Fitting a helical minibinder to quinone reductase

This site on quinone reductase poses a mixed chemical problem. Nonpolar side chains lie beside charged groups and exposed backbone, and a binder must cover them without stranding polar atoms away from water.

Target sequence: MSGSARRGSLNQRLLNVAVQGAIAAGAEVTVVSLSDFPLPFFDSELEKEQGVPANALDLQKLFSEHDALLVASPDYNGGYTALLKNTLDWMSRPTTEKVSGMALFANKPTAVISASPGPMGGIRSMLAMRGVLEKLGAVLIPQTFTLGVAHQAFAENGQLVNPQVEGEVKAVGAALAKVSGALRQA

Starting binder sequence: SAAEERQRQFRELEAEIERLHRIYDRLRKEFEAGDDSKLERIEGELETLIELYEAAAAKAERRGQLDLVRVMRQGAGMSENLLAAVRERMAQ

Predicted complex (target, then binder):
């Protein structure tokens, strides 16, 4: 999933390339746009009074149906977006089956990538988001990618203009698919 | 503390990446401006810039900051692509 609400964003474009790598490695991929699942700011009193929002429950169900998570984390002010963090906060709440939503992350292979117009490519957002996902119980794979100067990196067809960089981004998706297949057999 | 030292080293390398990127961006803009009398200087400065990116990547690798190594190698690659474009125009 991408932490940007904008379709065609730099992080969505990067995510699409990594997804191509996962598909080539045999994964079945569902791409989530967080704009399709609007959520209020997380608030424990709101949860107490109104329960977990239906959109969060729908995301929990979708997540429970998949063996891995790939996150494109935009860098806003040297960190992850409020949109992405808020989504994860709600997803951590009890499911319809009355278990902690953190169980949906437990032992789930997870990769984080980031793209930015700046030269750092969102490295601080990527590192910080790995920490959040680790705390939720996810198994972060070591393969990461940060794409700097991303506004100049894509061709009109959505592929990366540098084929070596494209191969590296696809390799993250492929590695995630491979690890997720191995953990299913354990 | 070791954590404070690692953070200081990270910020040092970040600043170095930002400085090298400013040099890259200036050279790119000069190339795009189309003044062929500047191509030989731009070529030489790009060669130096690539060396600086590679030295920074080696420093990051020695410090175990592998995500920064990738960022610095991306900068080197961008500079190599621009250098190739400069050389192509010089050959025309």

All structures and binding changes here are computed by a model, and none is measured. The binder has 92 residues, so residues numbered above 100 are the target's. Each mutant is made from, and compared with, the best design so far.

Binder Gln74, on helix 3, rests against target Phe145 and hydrogen-bonds to the backbone of Thr146 and Gly148. Is p.Gln74Thr a favourable change for binding?

Prediction: No, unfavourable. The model finds no reliable placement for this mutant. Threonine is probably too short to reach the backbone that glutamine's amide engages.

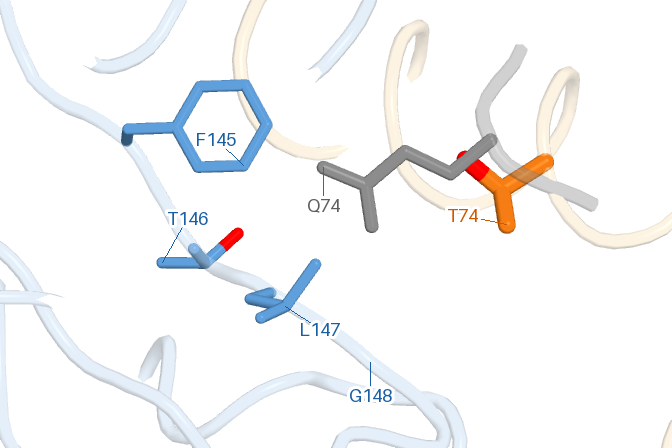
The p.Gln74Thr mutation near Phe145, Thr146 and Gly148, with the old side chain gray, the new one orange and target residues blue. Throughout, dashed lines are the polar contacts of just the one model drawn; a bond that most other predictions lack is treated as absent in the text.

Glu14, on binder helix 1, touches Met120 and forms a salt bridge with Arg124. Does p.Glu14Leu push affinity up or down?

Prediction: Far down, with no dependable bound arrangement. Leucine cannot pair with arginine's positive charge, which likely explains the loss.

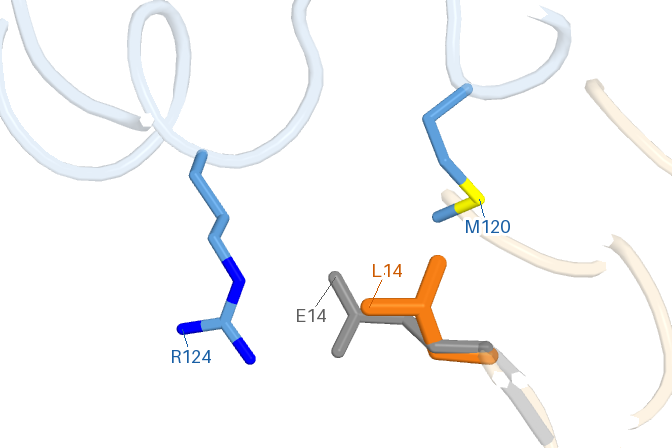
The p.Glu14Leu mutant laid onto the earlier design's pose, beside target Met120 and Arg124.

Met78, on helix 3, lies against Val149. Is binding worse or better with p.Met78Tyr?

Prediction: Much better, and this becomes the best design so far. Tyr78 sits against Gly148 and Val149 and hydrogen-bonds to their backbone, plausibly anchoring that loop. Elsewhere, Phe10 gains Met120, His21 gains Val149 and Tyr24 hydrogen-bonds to Gln152, while Phe10 loses Leu127, Leu68 loses Ile123 and Asp67 loses its bond to Thr144.

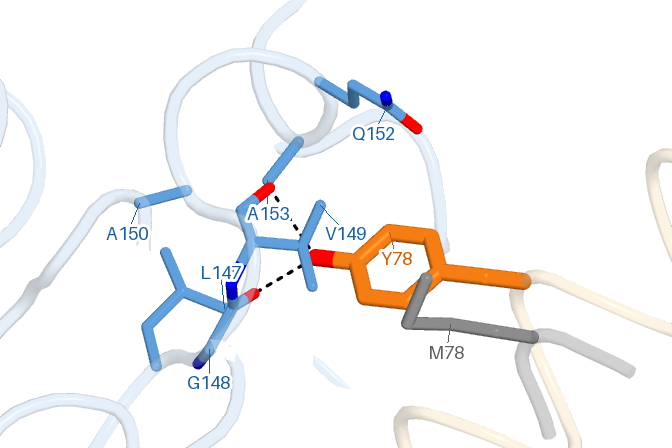
The p.Met78Tyr mutation beside target Gly148, Val149 and Gln152.

Arg70, on helix 3, leans on Thr144 and Phe145. How does p.Arg70Tyr change binding?

Prediction: It erodes binding severely. The complex is too uncertain to read contacts from, but a rigid ring may fit poorly where arginine can bend.

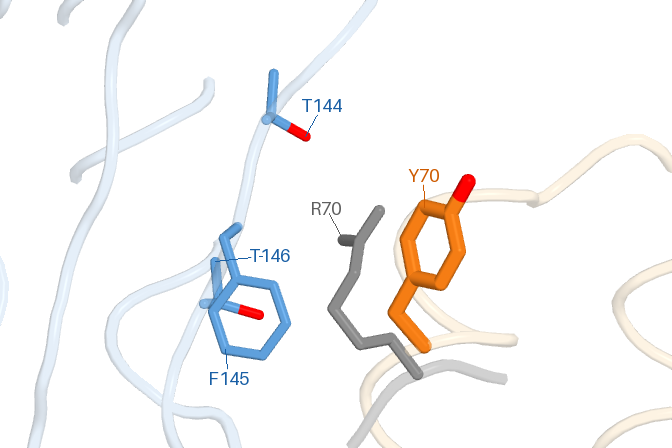
The p.Arg70Tyr mutation beside target Thr144, Phe145 and Thr146.

Would p.Arg70Leu, replacing the same contacts with Thr144 and Phe145, make the binder worse or better?

Prediction: Far worse. Leu70 keeps Phe145 but not Thr144. Phe10 and Leu68 trade Met120 for Leu127 and Ile123 respectively, and Val71 loses Ile123. Both replacements suggest that this position suits a long, flexible side chain with a polar tip.

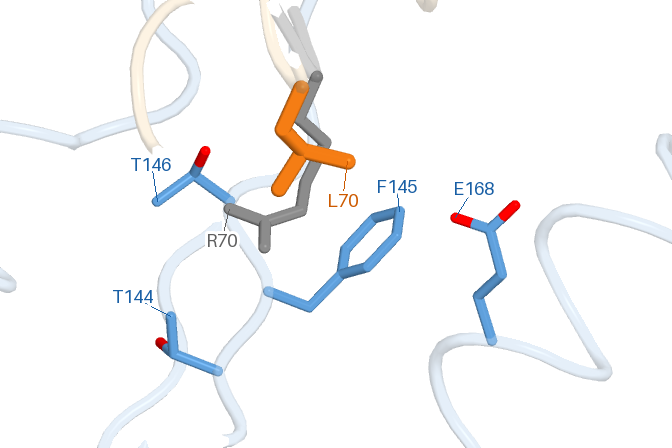
The p.Arg70Leu mutation with target Thr144, Phe145 and Glu168.

His21, on helix 1, touches Pro119 and Val149, while Asp67, on helix 3, touches Ile123. Were the binder to carry p.His21Ile/p.Asp67Ser, how would it fare?

Prediction: Likely far worse than the best design so far. No trustworthy complex emerges. Losing histidine's flat ring, aspartate's charge or both could be responsible.

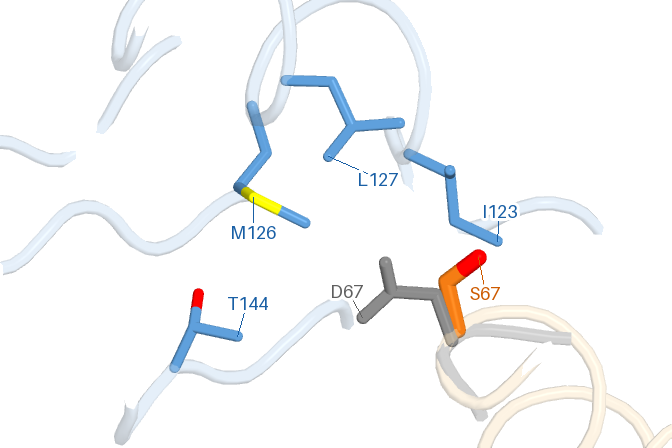
The p.Asp67Ser mutation laid onto the earlier pose, near target Ile123, Met126 and Thr144.

Tyr78 both touches and hydrogen-bonds to Gly148 and Val149. Is p.Tyr78Phe a favourable change?

Prediction: No, strongly unfavourable, and the binder's position becomes uncertain. Phenylalanine lacks only the hydroxyl, so tyrosine's advantage over both it and methionine probably lies in bonding to the target backbone.

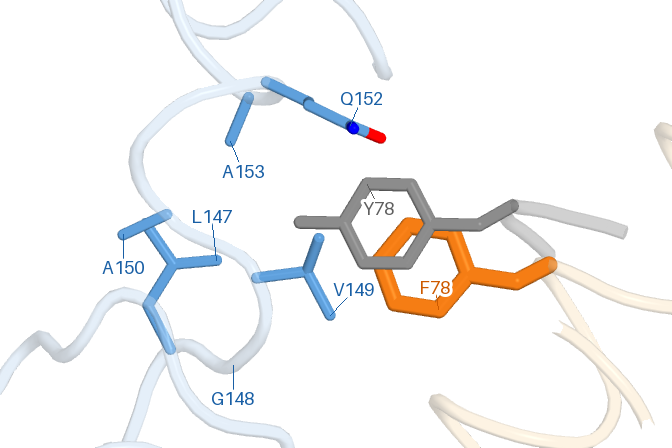
The p.Tyr78Phe mutation beside target Gly148, Val149 and Gln152.

Glu14 meets Met120 and pairs with Arg124, and Arg70 lies along Thr144 and Phe145. Does p.Glu14Lys/p.Arg70Ala move affinity up or down?

Prediction: Sharply down, without a settled placement. Lysine may repel Arg124, and alanine lacks arginine's reach, but their shares of the loss cannot be separated.

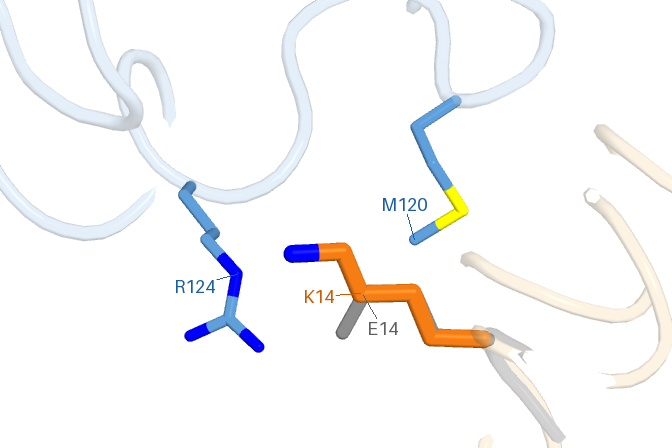
The p.Glu14Lys mutation laid onto the earlier pose, beside target Met120 and Arg124.

Phe10, on helix 1, nestles against Met120, Ile123 and Arg124, and Asp67 also touches Ile123. Is binding worse or better with p.Phe10Ile/p.Asp67His?

Prediction: Much worse. His67 reaches Ile123 and Met126, but Ile10 makes no consistent contact with the target. The missing phenyl ring is a plausible cause, though histidine may contribute.

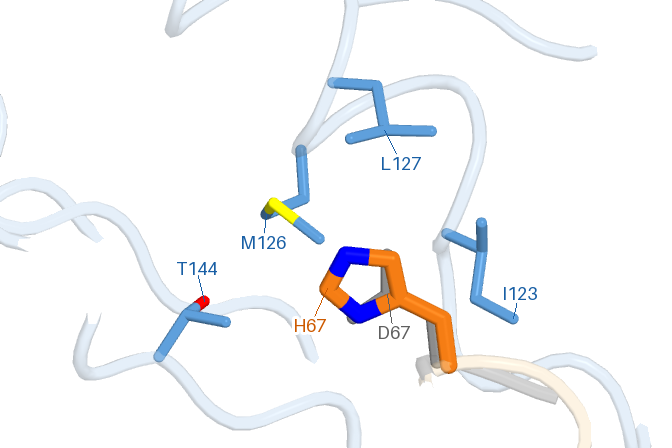
The p.Asp67His mutation near target Ile123, Met126 and Thr144.

Val71, on helix 3, sits against Met120 and Ile123. What does p.Val71Arg do to binding?

Prediction: It erodes binding badly, and the model cannot place the binder with confidence. A long, charged side chain probably finds neither room nor a partner on this nonpolar patch.

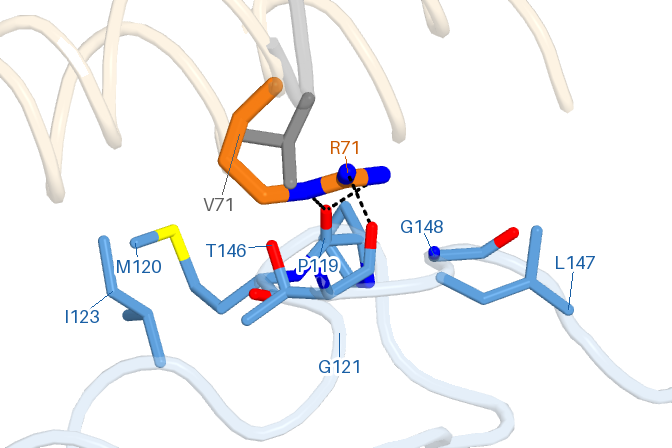
The p.Val71Arg mutation among target Met120, Ile123 and Thr146.

His21 lies against Pro119 and Val149. Would p.His21Trp make the binder worse or better?

Prediction: Far worse. Trp21 keeps both partners, but Phe10 and Leu68 shift from Met120 to Leu127 and Ile123 respectively, and Val71 loses Ile123. The larger ring may nudge the helices out of their fit.

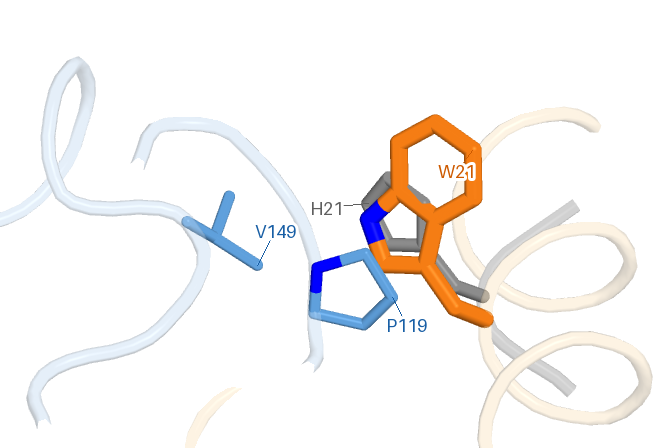
The p.His21Trp mutation beside target Pro119 and Val149.

Phe10 covers Met120, Ile123 and Arg124. Were the binder to carry p.Phe10Tyr, how would it fare?

Prediction: Likely worse than the best design so far. Tyr10 only grazes those residues, and Gln74 loses contact with Phe145. The added hydroxyl may be awkward to bury against this largely nonpolar surface.

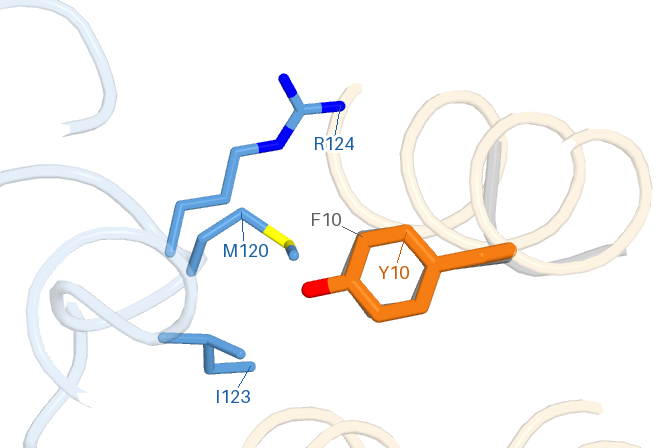
The p.Phe10Tyr mutation beside target Met120, Ile123 and Arg124.

On helix 1, Glu18 just brushes Pro119, and Arg28 hardly reaches Gln152. Is p.Glu18Tyr/p.Arg28Tyr a favourable change?

Prediction: Yes, favourable, and both mutations are carried forward. Tyr18 settles onto Pro119 and Met120, and Tyr28 onto Gln152. Broad rings seem to turn glancing contacts into fuller ones, although this mutant alone cannot show which matters.

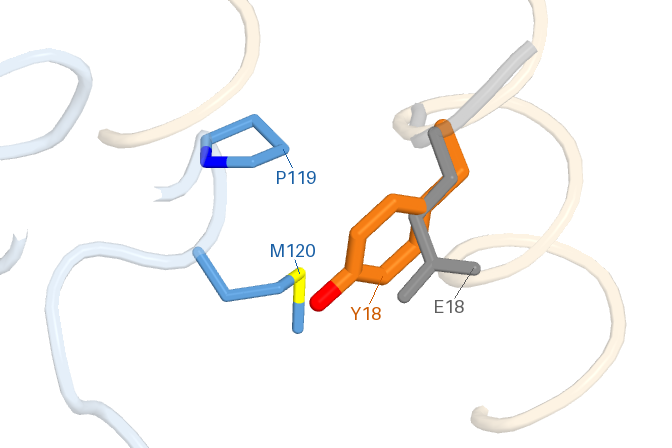
The p.Glu18Tyr mutation beside target Pro119 and Met120.

Ile17, on helix 1, also touches Pro119 and Met120. Does p.Ile17Phe push affinity up or down?

Prediction: Far down. Phe17 keeps the same partners, while His21 loses Val149. Crowding is possible, but the contacts do little to explain so large a drop.

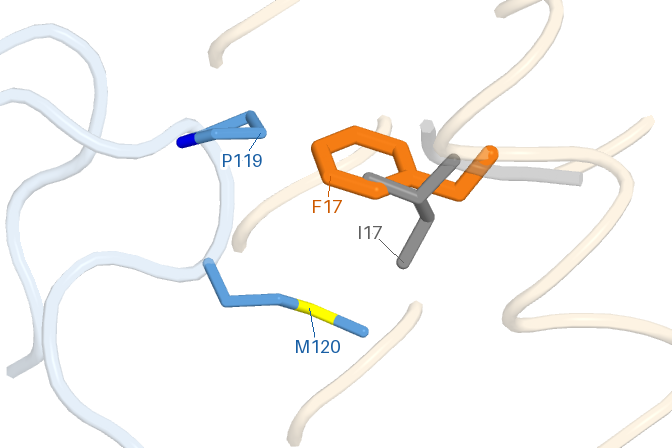
The p.Ile17Phe mutation beside target Pro119 and Met120.

Glu14 touches Met120 and pairs with Arg124, while Tyr18 covers Pro119 and Met120. Is binding worse or better with p.Glu14Gln/p.Tyr18Leu?

Prediction: Much worse, with no clear bound arrangement. Glutamine removes the charge and leucine removes the ring. The result fits a need for the salt bridge, without isolating it.

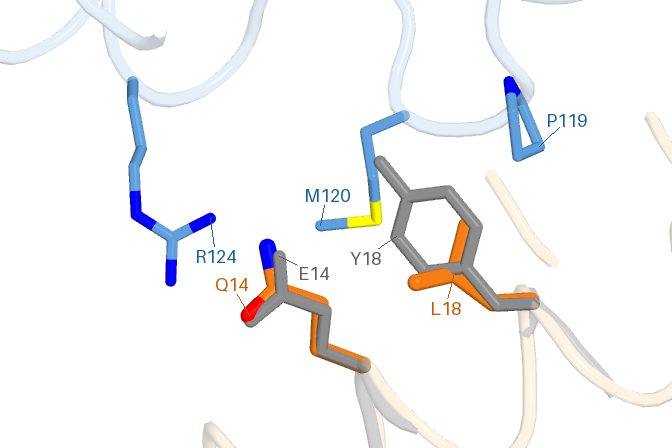
The p.Glu14Gln/p.Tyr18Leu mutant laid onto the earlier pose, near target Pro119, Met120 and Arg124.

Tyr28 rests on Gln152. How does p.Tyr28Arg, which restores the starting residue, change binding?

Prediction: It leaves binding about as is, and the best design so far keeps Tyr28. Arg28 only skims Gln152, so that contact appears dispensable, and Tyr18 probably supplies most of the earlier pair's gain.

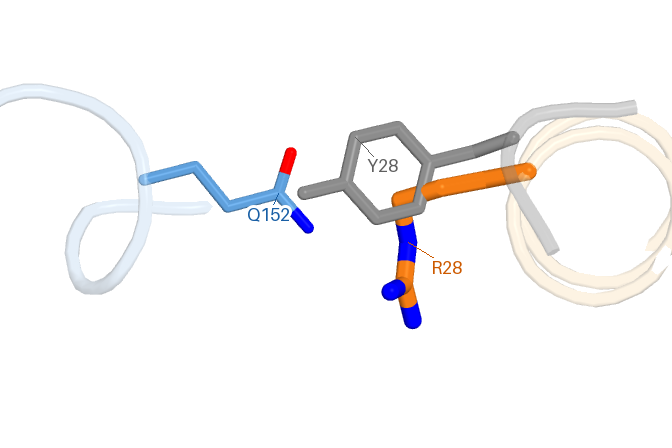
The p.Tyr28Arg mutation beside target Gln152.

Leu68, on helix 3, touches Met120. Would p.Leu68Phe make the binder worse or better?

Prediction: Better, and the mutation is kept. Phe68 spans Met120 and Ile123, likely filling the nonpolar patch more completely. Elsewhere, Phe10 picks up contact with Arg124 and Arg70 with Thr144, while Val71 loses Met120.

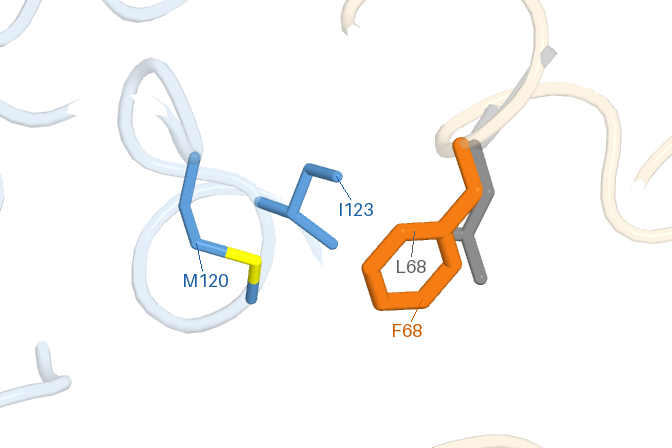
The p.Leu68Phe mutation beside target Met120 and Ile123.

The best design overall carries p.Glu18Tyr/p.Arg28Tyr/p.Leu68Phe/p.Met78Tyr. Its interface is modelled with confidence, and it is predicted to bind far better than the starting design.

Final binder sequence: SAAEERQRQFRELEAEIYRLHRIYDRLYKEFEAGDDSKLERIEGELETLIELYEAAAAKAERRGQLDFVRVMRQGAGYSENLLAAVRERMAQ

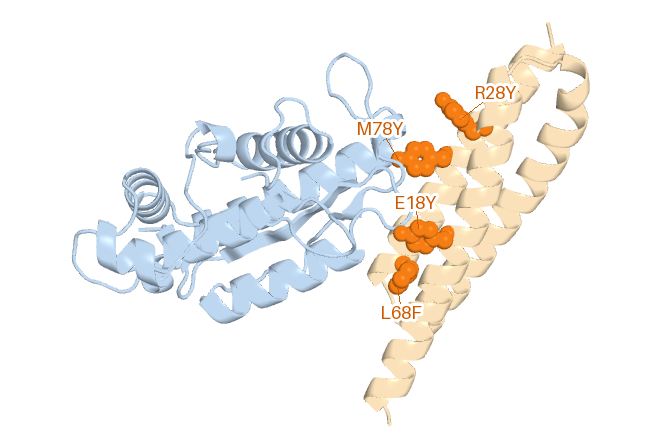
The final complex, with the target pale blue, the binder pale orange and side chains that differ from the start as orange spheres.

The predictions favour close nonpolar packing over target Pro119, Met120 and Ile123, with rings at binder positions 10, 18 and 68 and compact side chains at Ile17 and Val71. Around that patch they favour specific polar partners: Glu14 for the charge of Arg124, and the Gln74 amide and Tyr78 hydroxyl for the backbone between Thr146 and Val149. They also prefer the modest ring of His21 and the long reach of Arg70, while position 28 accepts tyrosine or arginine.

The same predictions argue against extra bulk at 17 or 21, arginine at 71, a shorter side chain at 74 and loss of the negative charge at 14. A hydroxyl is favoured at 78, where it meets target backbone, and disfavoured at 10, where plain phenylalanine is modelled to fit better.